Sequence changes in a minibinder against a Clavibacter OB-fold protein

The target was an OB-fold nucleic acid binding domain-containing protein from Clavibacter.

Target sequence: SYFTPNMYAYNLSFAGQQFNYSAAELDILQMEVTDHVLESYRPMLDELGVIPASQLLEVRSGSEVVVAGIRIATQTPPMRSGKRVVFISLDDGTGCSDSTFFDEAQQKAGPMLFGTRLLVIRGRTRRTGERGVSIQAEDAWDLKEMWARWQDARRQGDAAGGPDGIDDAAQVA

Starting binder sequence: DSIFDVDLDEEEREEFSSTIPRAIRLIRQIRENADKNPEEIRRLRRRYRSYIRIMVKIIKSKLEQ

Modelled complex:
Amino acid sequence: SYFTPNMYAYNLSFAGQQFNYSAAELDILQMEVTDHVLESYRPMLDELGVIPASQLLEVRSGSEVVVAGIRIATQTPPMRSGKRVVFISLDDGTGCSDSTFFDEAQQKAGPMLFGTRLLVIRGRTRRTGERGVSIQAEDAWDLKEMWARWQDARRQGDAAGGPDGIDDAAQVA
Amino acid sequence: DSIFDVDLDEEEREEFSSTIPRAIRLIRQIRENADKNPEEIRRLRRRYRSYIRIMVKIIKSKLEQ
């Protein structure tokens, strides 16, 4: 490609330095970018009560939580039972959350579950060890579509009053 | 390999990929000088943030239609 020779020459110099790069350095960079990307959505995310990934271990196991972020991984491993399980990891700028979608949650989310890069996920926390937590997902939404509806409701609410809290957001999704 | 799984055109991909090593070099410089010169640390952080803004501009444009 056009950039392959220049990228290789630059990447050879970078690769010499990149062999010294740690996973932590790349994680810092990724989280910084994600935090800034999500900044414009903060008013809605705060109203929804979104829990930062970094705080998930502090929540009692079995608690209902809402998380949001950029999809960085999707896994659909083959299962001997024939049941399909979908695992989704979100980066929200504070860390990564891991969510598990079983049949019912997959059906509720529909095709959006695989095509959307910005997600809001609601579910119940489950400890996966002393320092691990996952979310058994109940619902998921396209963050951009939710944002558009939230903005429309706010404009009408500014003219006629405010929208309801979390319950209204869940209905919009 | 993009860590955000967004579809970048060739110019965007070149700018994004060339910015990563510059940002990482600044992370290392800030870490190496953490206890030395506060004024130099502020200057390095400003340069770092400018590279972050370049990447954010590209990624955000692809995520927001």

All structures and binding effects described here were computed, and none was measured.

1. The mutations I24W and R31N sent computed binding sharply down from the starting design, the initial parent. In the binder's first helix, Ile24 had rested against target Tyr21 and Leu29, and Arg31 had formed a salt bridge with target Glu25. The variant could not be placed reliably on the target. Tryptophan may have been too bulky, and neutral asparagine cannot replace an ion pair, but the two effects were inseparable.

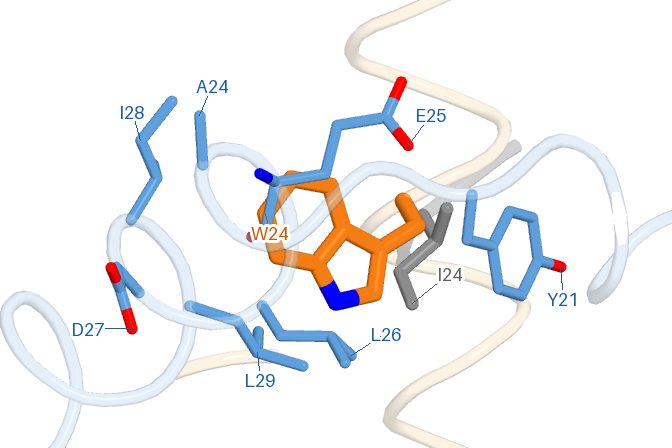
I24W overlaid on the parent's pose near target Tyr21, Glu25 and Leu29, with the old side chain gray, the new one orange and target residues blue. Only one of the repeated predictions is pictured each time, with dashes for its possible hydrogen bonds; the discussion ignores those that don't recur across predictions.

2. With E10R and I52A, computed binding fell steeply. Binder Glu10 had made no lasting target contact, whereas Ile52, in the second helix, had leaned on target His36. No dependable pose emerged. Shortening isoleucine plausibly removed useful packing, although the charge reversal could also have contributed.

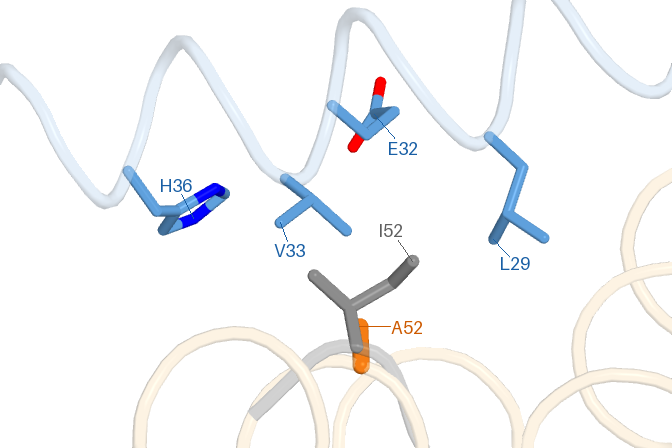
I52A overlaid on the parent's pose beside target Leu29, Glu32, Val33 and His36.

3. Combining E10D with A23V lowered computed binding. Binder position 10 still had no steady partner. In the first helix, valine pressed against target Leu29, which Ala23 had only grazed, and the binder shifted. Its Ser17 reached target Phe14, but its Pro21 and Ile59 left target Tyr10 and Val37, respectively. Closer local packing seems to have cost contacts elsewhere.

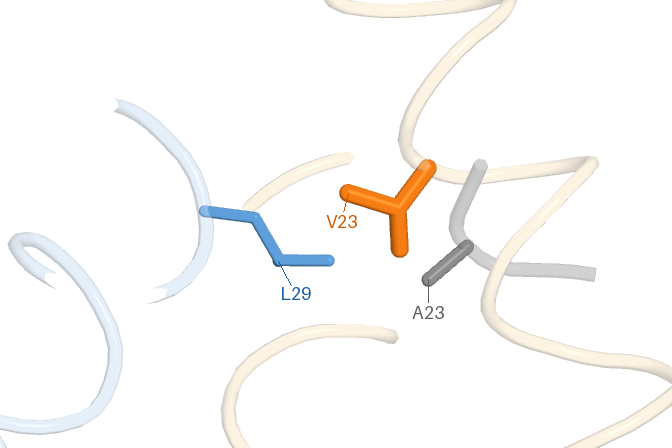
A23V beside target Leu29.

4. The pair S18A and V56G raised computed binding, and this variant became the parent. Binder Ser18 had brushed target Tyr10, while alanine made no steady contact. In the second helix, Val56 had sat against target Val33, His36 and Val37, which glycine scarcely reached. Binder Pro21 lost target Tyr10, but binder Ile52 and Arg53 gained packing against target Glu32 and His36, respectively. Removing valine may have let the helix settle more favorably, though alanine's preference for helices could also have helped.

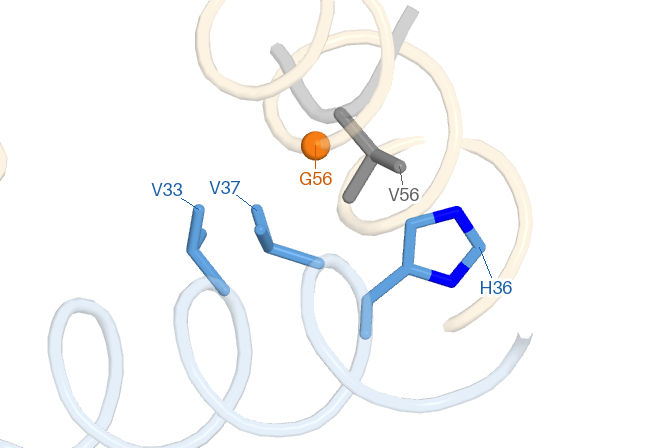
V56G facing target Val33, His36 and Val37.

5. Computed binding dropped far below the new parent's with I20K and G56M, and no convincing pose remained. In the first helix, binder Ile20 had lain against target Tyr21 and Leu29, a nonpolar setting ill suited to lysine's charge. Methionine put bulk back where binder Gly56 had stood just clear of the target helix. Either could have been disruptive.

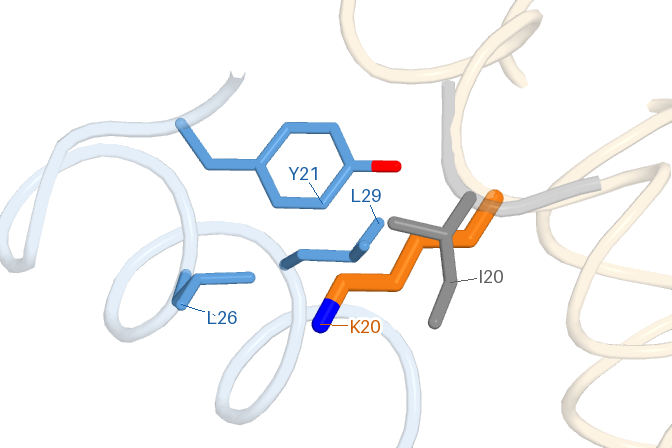
I20K overlaid on the parent's pose near target Tyr21, Leu26 and Leu29.

6. A23M together with K60E drove computed binding strongly down. Methionine, like valine earlier, met target Leu29, and again the binder moved. Its second-helix Lys60 had lain along target Val37 and Tyr41 and hydrogen-bonded to target Ser40; glutamate kept only Val37. Binder Glu64 also lost its hydrogen bonds to target Tyr41 and Lys144, and binder Ile59 left target Val33. Crowding at position 23 and the shorter, oppositely charged side chain at 60 were both plausible causes.

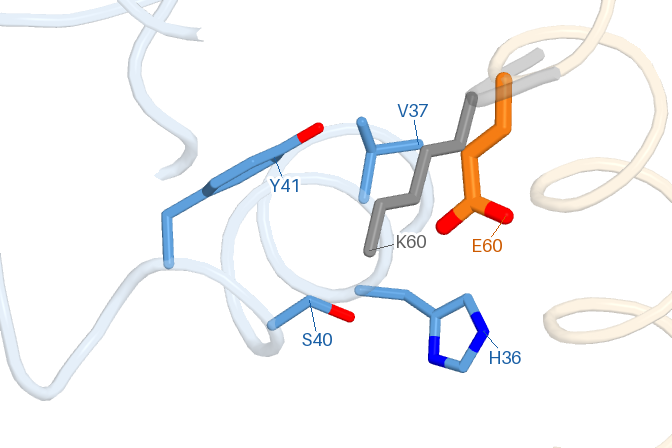
K60E near target His36, Val37, Ser40 and Tyr41.

7. The variant carrying R53L and E64I showed a large fall in computed binding. Binder Arg53 had rested on target His36. Near the end of the second helix, Glu64 had hydrogen-bonded to target Tyr41 and made a backbone hydrogen bond with target Lys144. Isoleucine has no polar side-chain group to offer tyrosine, which may partly explain why the complex could no longer be modelled with confidence.

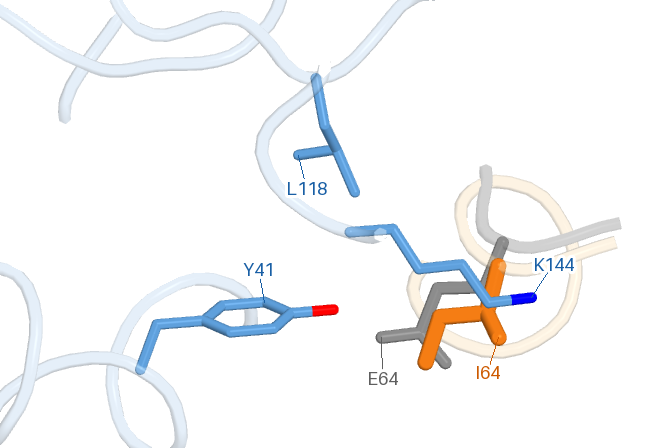
E64I overlaid on the parent's pose near target Tyr41, Leu118 and Lys144.

8. D1E and R53Q left computed binding essentially unchanged, and the parent was retained. At the binder's N-terminus, glutamate touched target Ile72 as aspartate had. Glutamine likewise took over from binder Arg53 against target His36, suggesting that this contact did not require a positive charge.

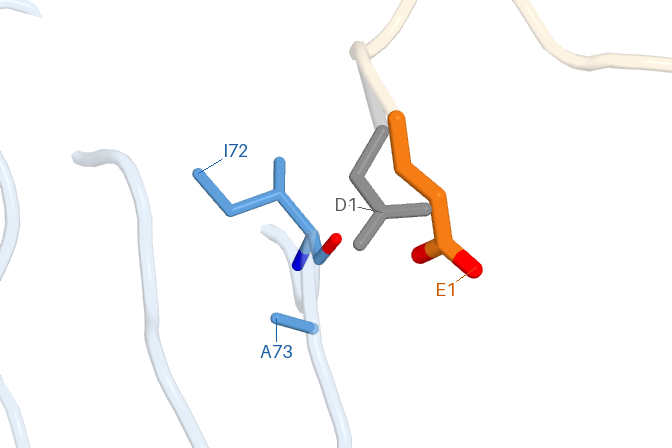
D1E beside target Ile72 and Ala73.

9. Computed binding went down heavily with D5W and L63S, leaving the pose uncertain. Asp5, in the binder's N-terminal loop, had formed a backbone hydrogen bond with target Arg117. In the second helix, Leu63 had nestled against target Ile70, Arg117 and Leu118. Small, polar serine would cover that largely nonpolar patch poorly, and tryptophan may have disturbed the loop.

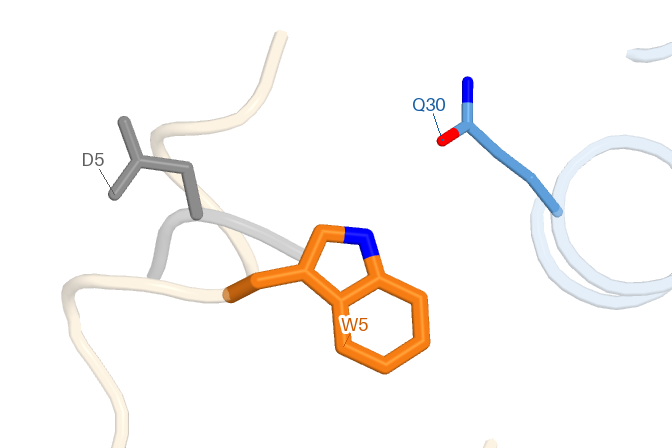
D5W overlaid on the parent's pose near target Gln30.

10. Introducing I20W and I52M cut computed binding severely. Binder Ile20 had contacted target Tyr21 and Leu29, and binder Ile52 had met target Glu32 and Val33. Both replacements were hydrophobic, yet no reliable pose was found. Shape therefore seemed to matter at one or both sites, since tryptophan is much larger than isoleucine and methionine is longer and unbranched.

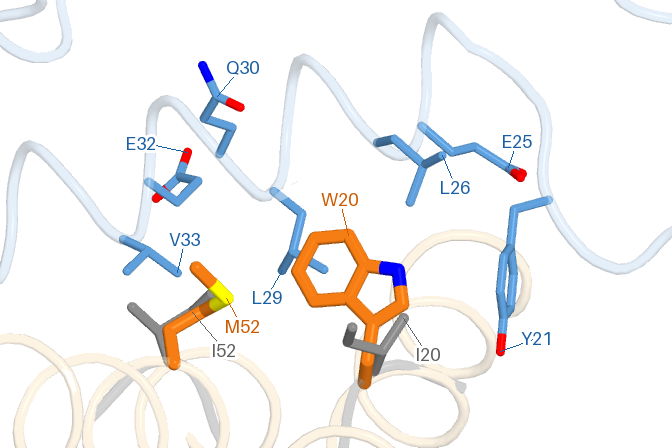
I20W and I52M overlaid on the parent's pose near target Tyr21, Leu29, Glu32 and Val33.

11. F4Y with M55F brought computed binding a long way down. Phe4, in the binder's loop, had lain against target Gln30 and Val33, but tyrosine held no steady contact. Phenylalanine at second-helix position 55 retained methionine's partners, target Leu29 and Val33. The added hydroxyl may have been hard to accommodate, or the new ring at 55 may have competed for space around target Val33.

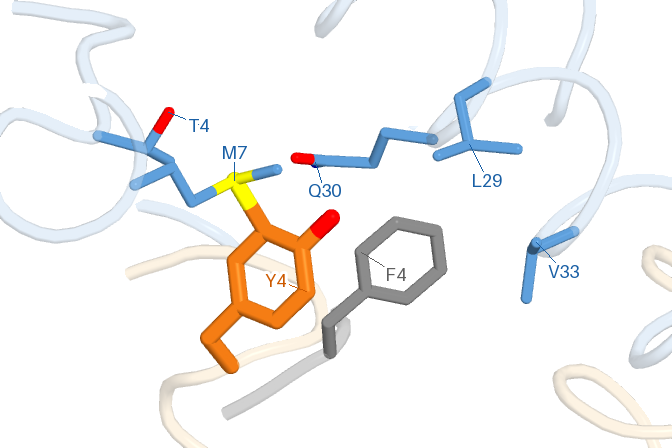
F4Y near target Leu29, Gln30 and Val33.

12. With P21I and R25M, computed binding went up, making this variant the parent. In the first helix, binder Pro21 had only skimmed target Tyr21, and binder Arg25 had lacked a steady partner. Isoleucine now packed against target Leu12, Phe14 and Phe19, and methionine joined it on Phe19. Binder Ile24 also reached target Phe19 and binder Phe4 gained target Leu26, although binder Ile59 lost target Val33. Covering these nonpolar strand residues probably drove the gain, and replacing proline may also have steadied the helix. Neither mutation was tested alone.

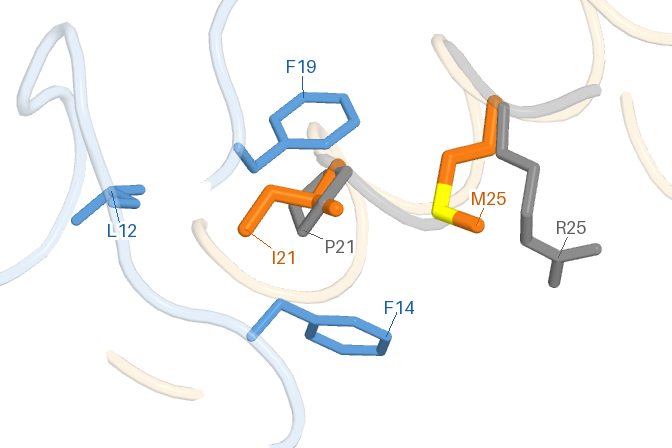
P21I and R25M against target Leu12, Phe14 and Phe19, with the old binder overlaid on the new pose.

13. L8V and R13I pushed computed binding far below this parent's, and the variant had no trustworthy pose. Neither binder residue, Leu8 in the loop or Arg13 in the first helix, had steadily touched the target. The contacts thus did not explain the loss; an effect on the binder's own fold was possible.

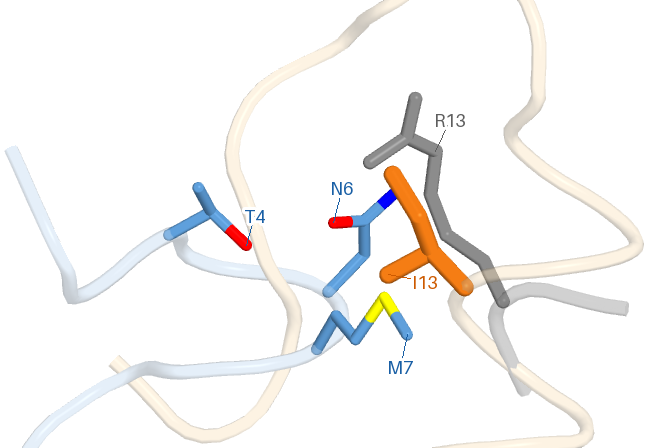
R13I overlaid on the parent's pose near target Thr4, Asn6 and Met7.

14. A steep decline in computed binding followed R28H and L63M. Arg28, in the binder's first helix, had hydrogen-bonded to the backbone of target Asn20 and formed a salt bridge with target Glu25. Shorter, mostly neutral histidine would be unlikely to do both. Methionine may also have fitted target Ile70, Arg117 and Leu118 less well than leucine. The pose was too uncertain to distinguish these explanations.

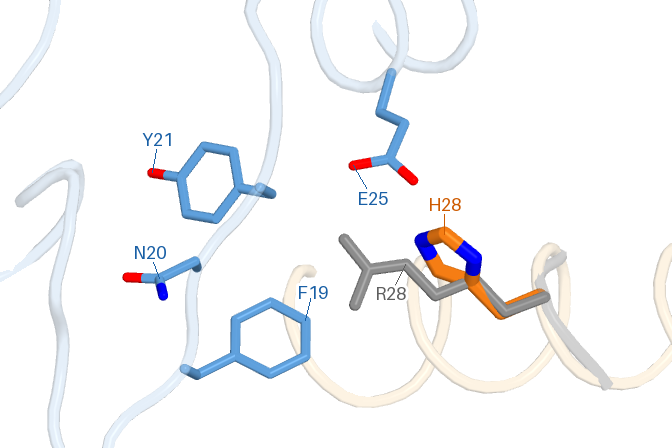
R28H overlaid on the parent's pose near target Phe19, Asn20, Tyr21 and Glu25.

15. R13H and I20E also took computed binding sharply down, with no well-defined pose. Binder Arg13 had no steady target contact to lose, whereas binder Ile20 had rested on target Leu29. Glutamate would bring a charge to that nonpolar contact. Together with the lysine and tryptophan variants, this suggested a need for a medium-sized hydrophobic residue, although each had carried a second mutation.

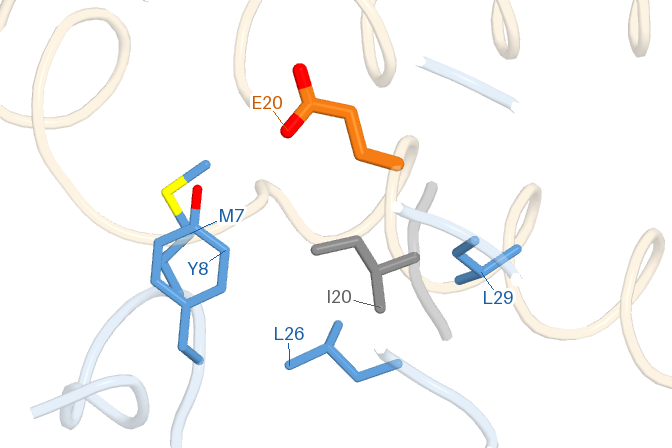
I20E overlaid on the parent's pose near target Met7, Tyr8, Leu26 and Leu29.

16. Computed binding decreased with V6A and L63I. Isoleucine kept binder Leu63's partners, target Ile70, Arg117 and Leu118, while alanine lost loop residue Val6's glancing contact with target Arg117. Binder Asp5 lost its backbone hydrogen bond to that arginine, and binder Ile3 and Lys60 parted from target Asp91 and Tyr41, respectively. These small changes in shape appeared to loosen neighboring contacts.

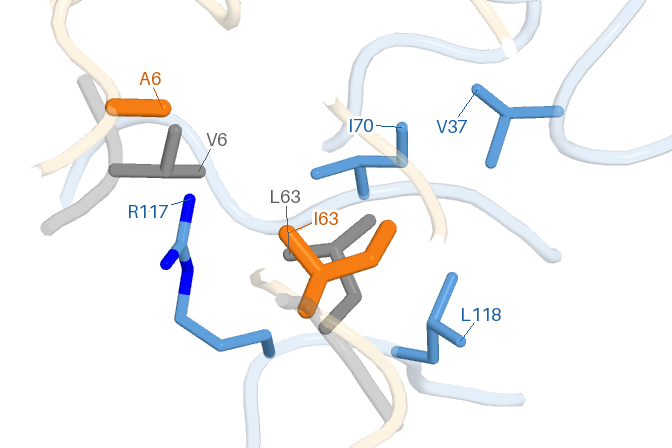
L63I and V6A near target Val37, Ile70, Arg117 and Leu118.

17. The mutations I3V and E64P reduced computed binding. In the binder's loop, Ile3 had spanned target Gln30, Val33, Ile70 and Asp91; shorter valine reached only Gln30 and Ile70. Proline touched target Arg117 but gave up binder Glu64's hydrogen bonds to target Tyr41 and Lys144, and neighboring binder Leu63 slipped off target Ile70. Both lost packing and lost hydrogen bonds probably contributed.

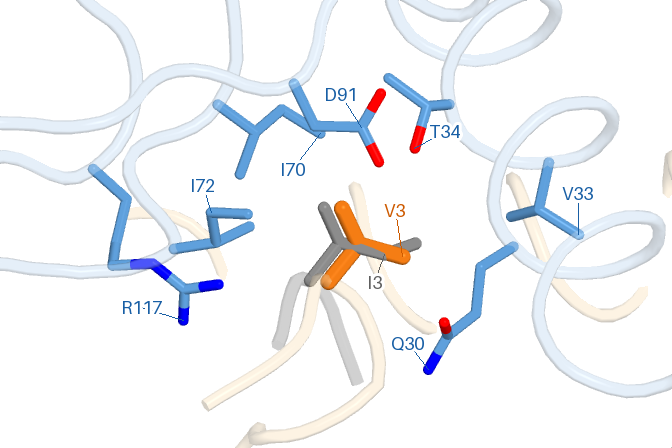
I3V among target Gln30, Val33, Ile70 and Asp91.

The best design overall was variant 12, which carried S18A, P21I, R25M and V56G. Its computed binding was far above that of the starting design, and its interface was predicted with confidence.

Final binder sequence: DSIFDVDLDEEEREEFSATIIRAIMLIRQIRENADKNPEEIRRLRRRYRSYIRIMGKIIKSKLEQ

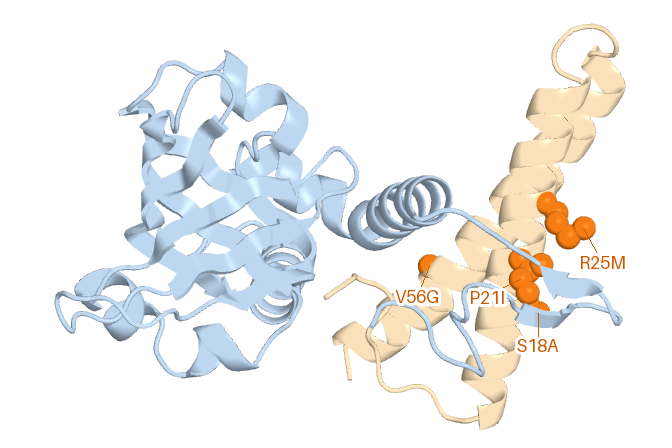
The whole final complex, with the target pale blue, the binder pale orange and side chains that differ from the start as orange spheres.

The predictions favored a binder that covered the target's nonpolar surfaces with closely fitting side chains, though paired mutations left each position's role an inference. Binder Ile21 and Met25 covered the strand patch of target Leu12, Phe14 and Phe19. Binder Phe4, Ile20, Ile24, Ile52 and Met55 gathered around target Leu29 and Val33, while binder Ile3 and Leu63 reached target Ile70. Small residues, alanine at binder position 23 and glycine at 56, appeared to leave room for the target helix.

Among polar contacts, the predictions favored binder Arg28 against target Asn20 and Glu25, binder Lys60 and Glu64 beside target Tyr41, and an N-terminal loop making backbone hydrogen bonds with target Arg117. They argued against charge at binder position 20, tryptophan at 20 or 24, added bulk at 23, and replacing Phe4, Ile52 or Leu63, even with similar residues.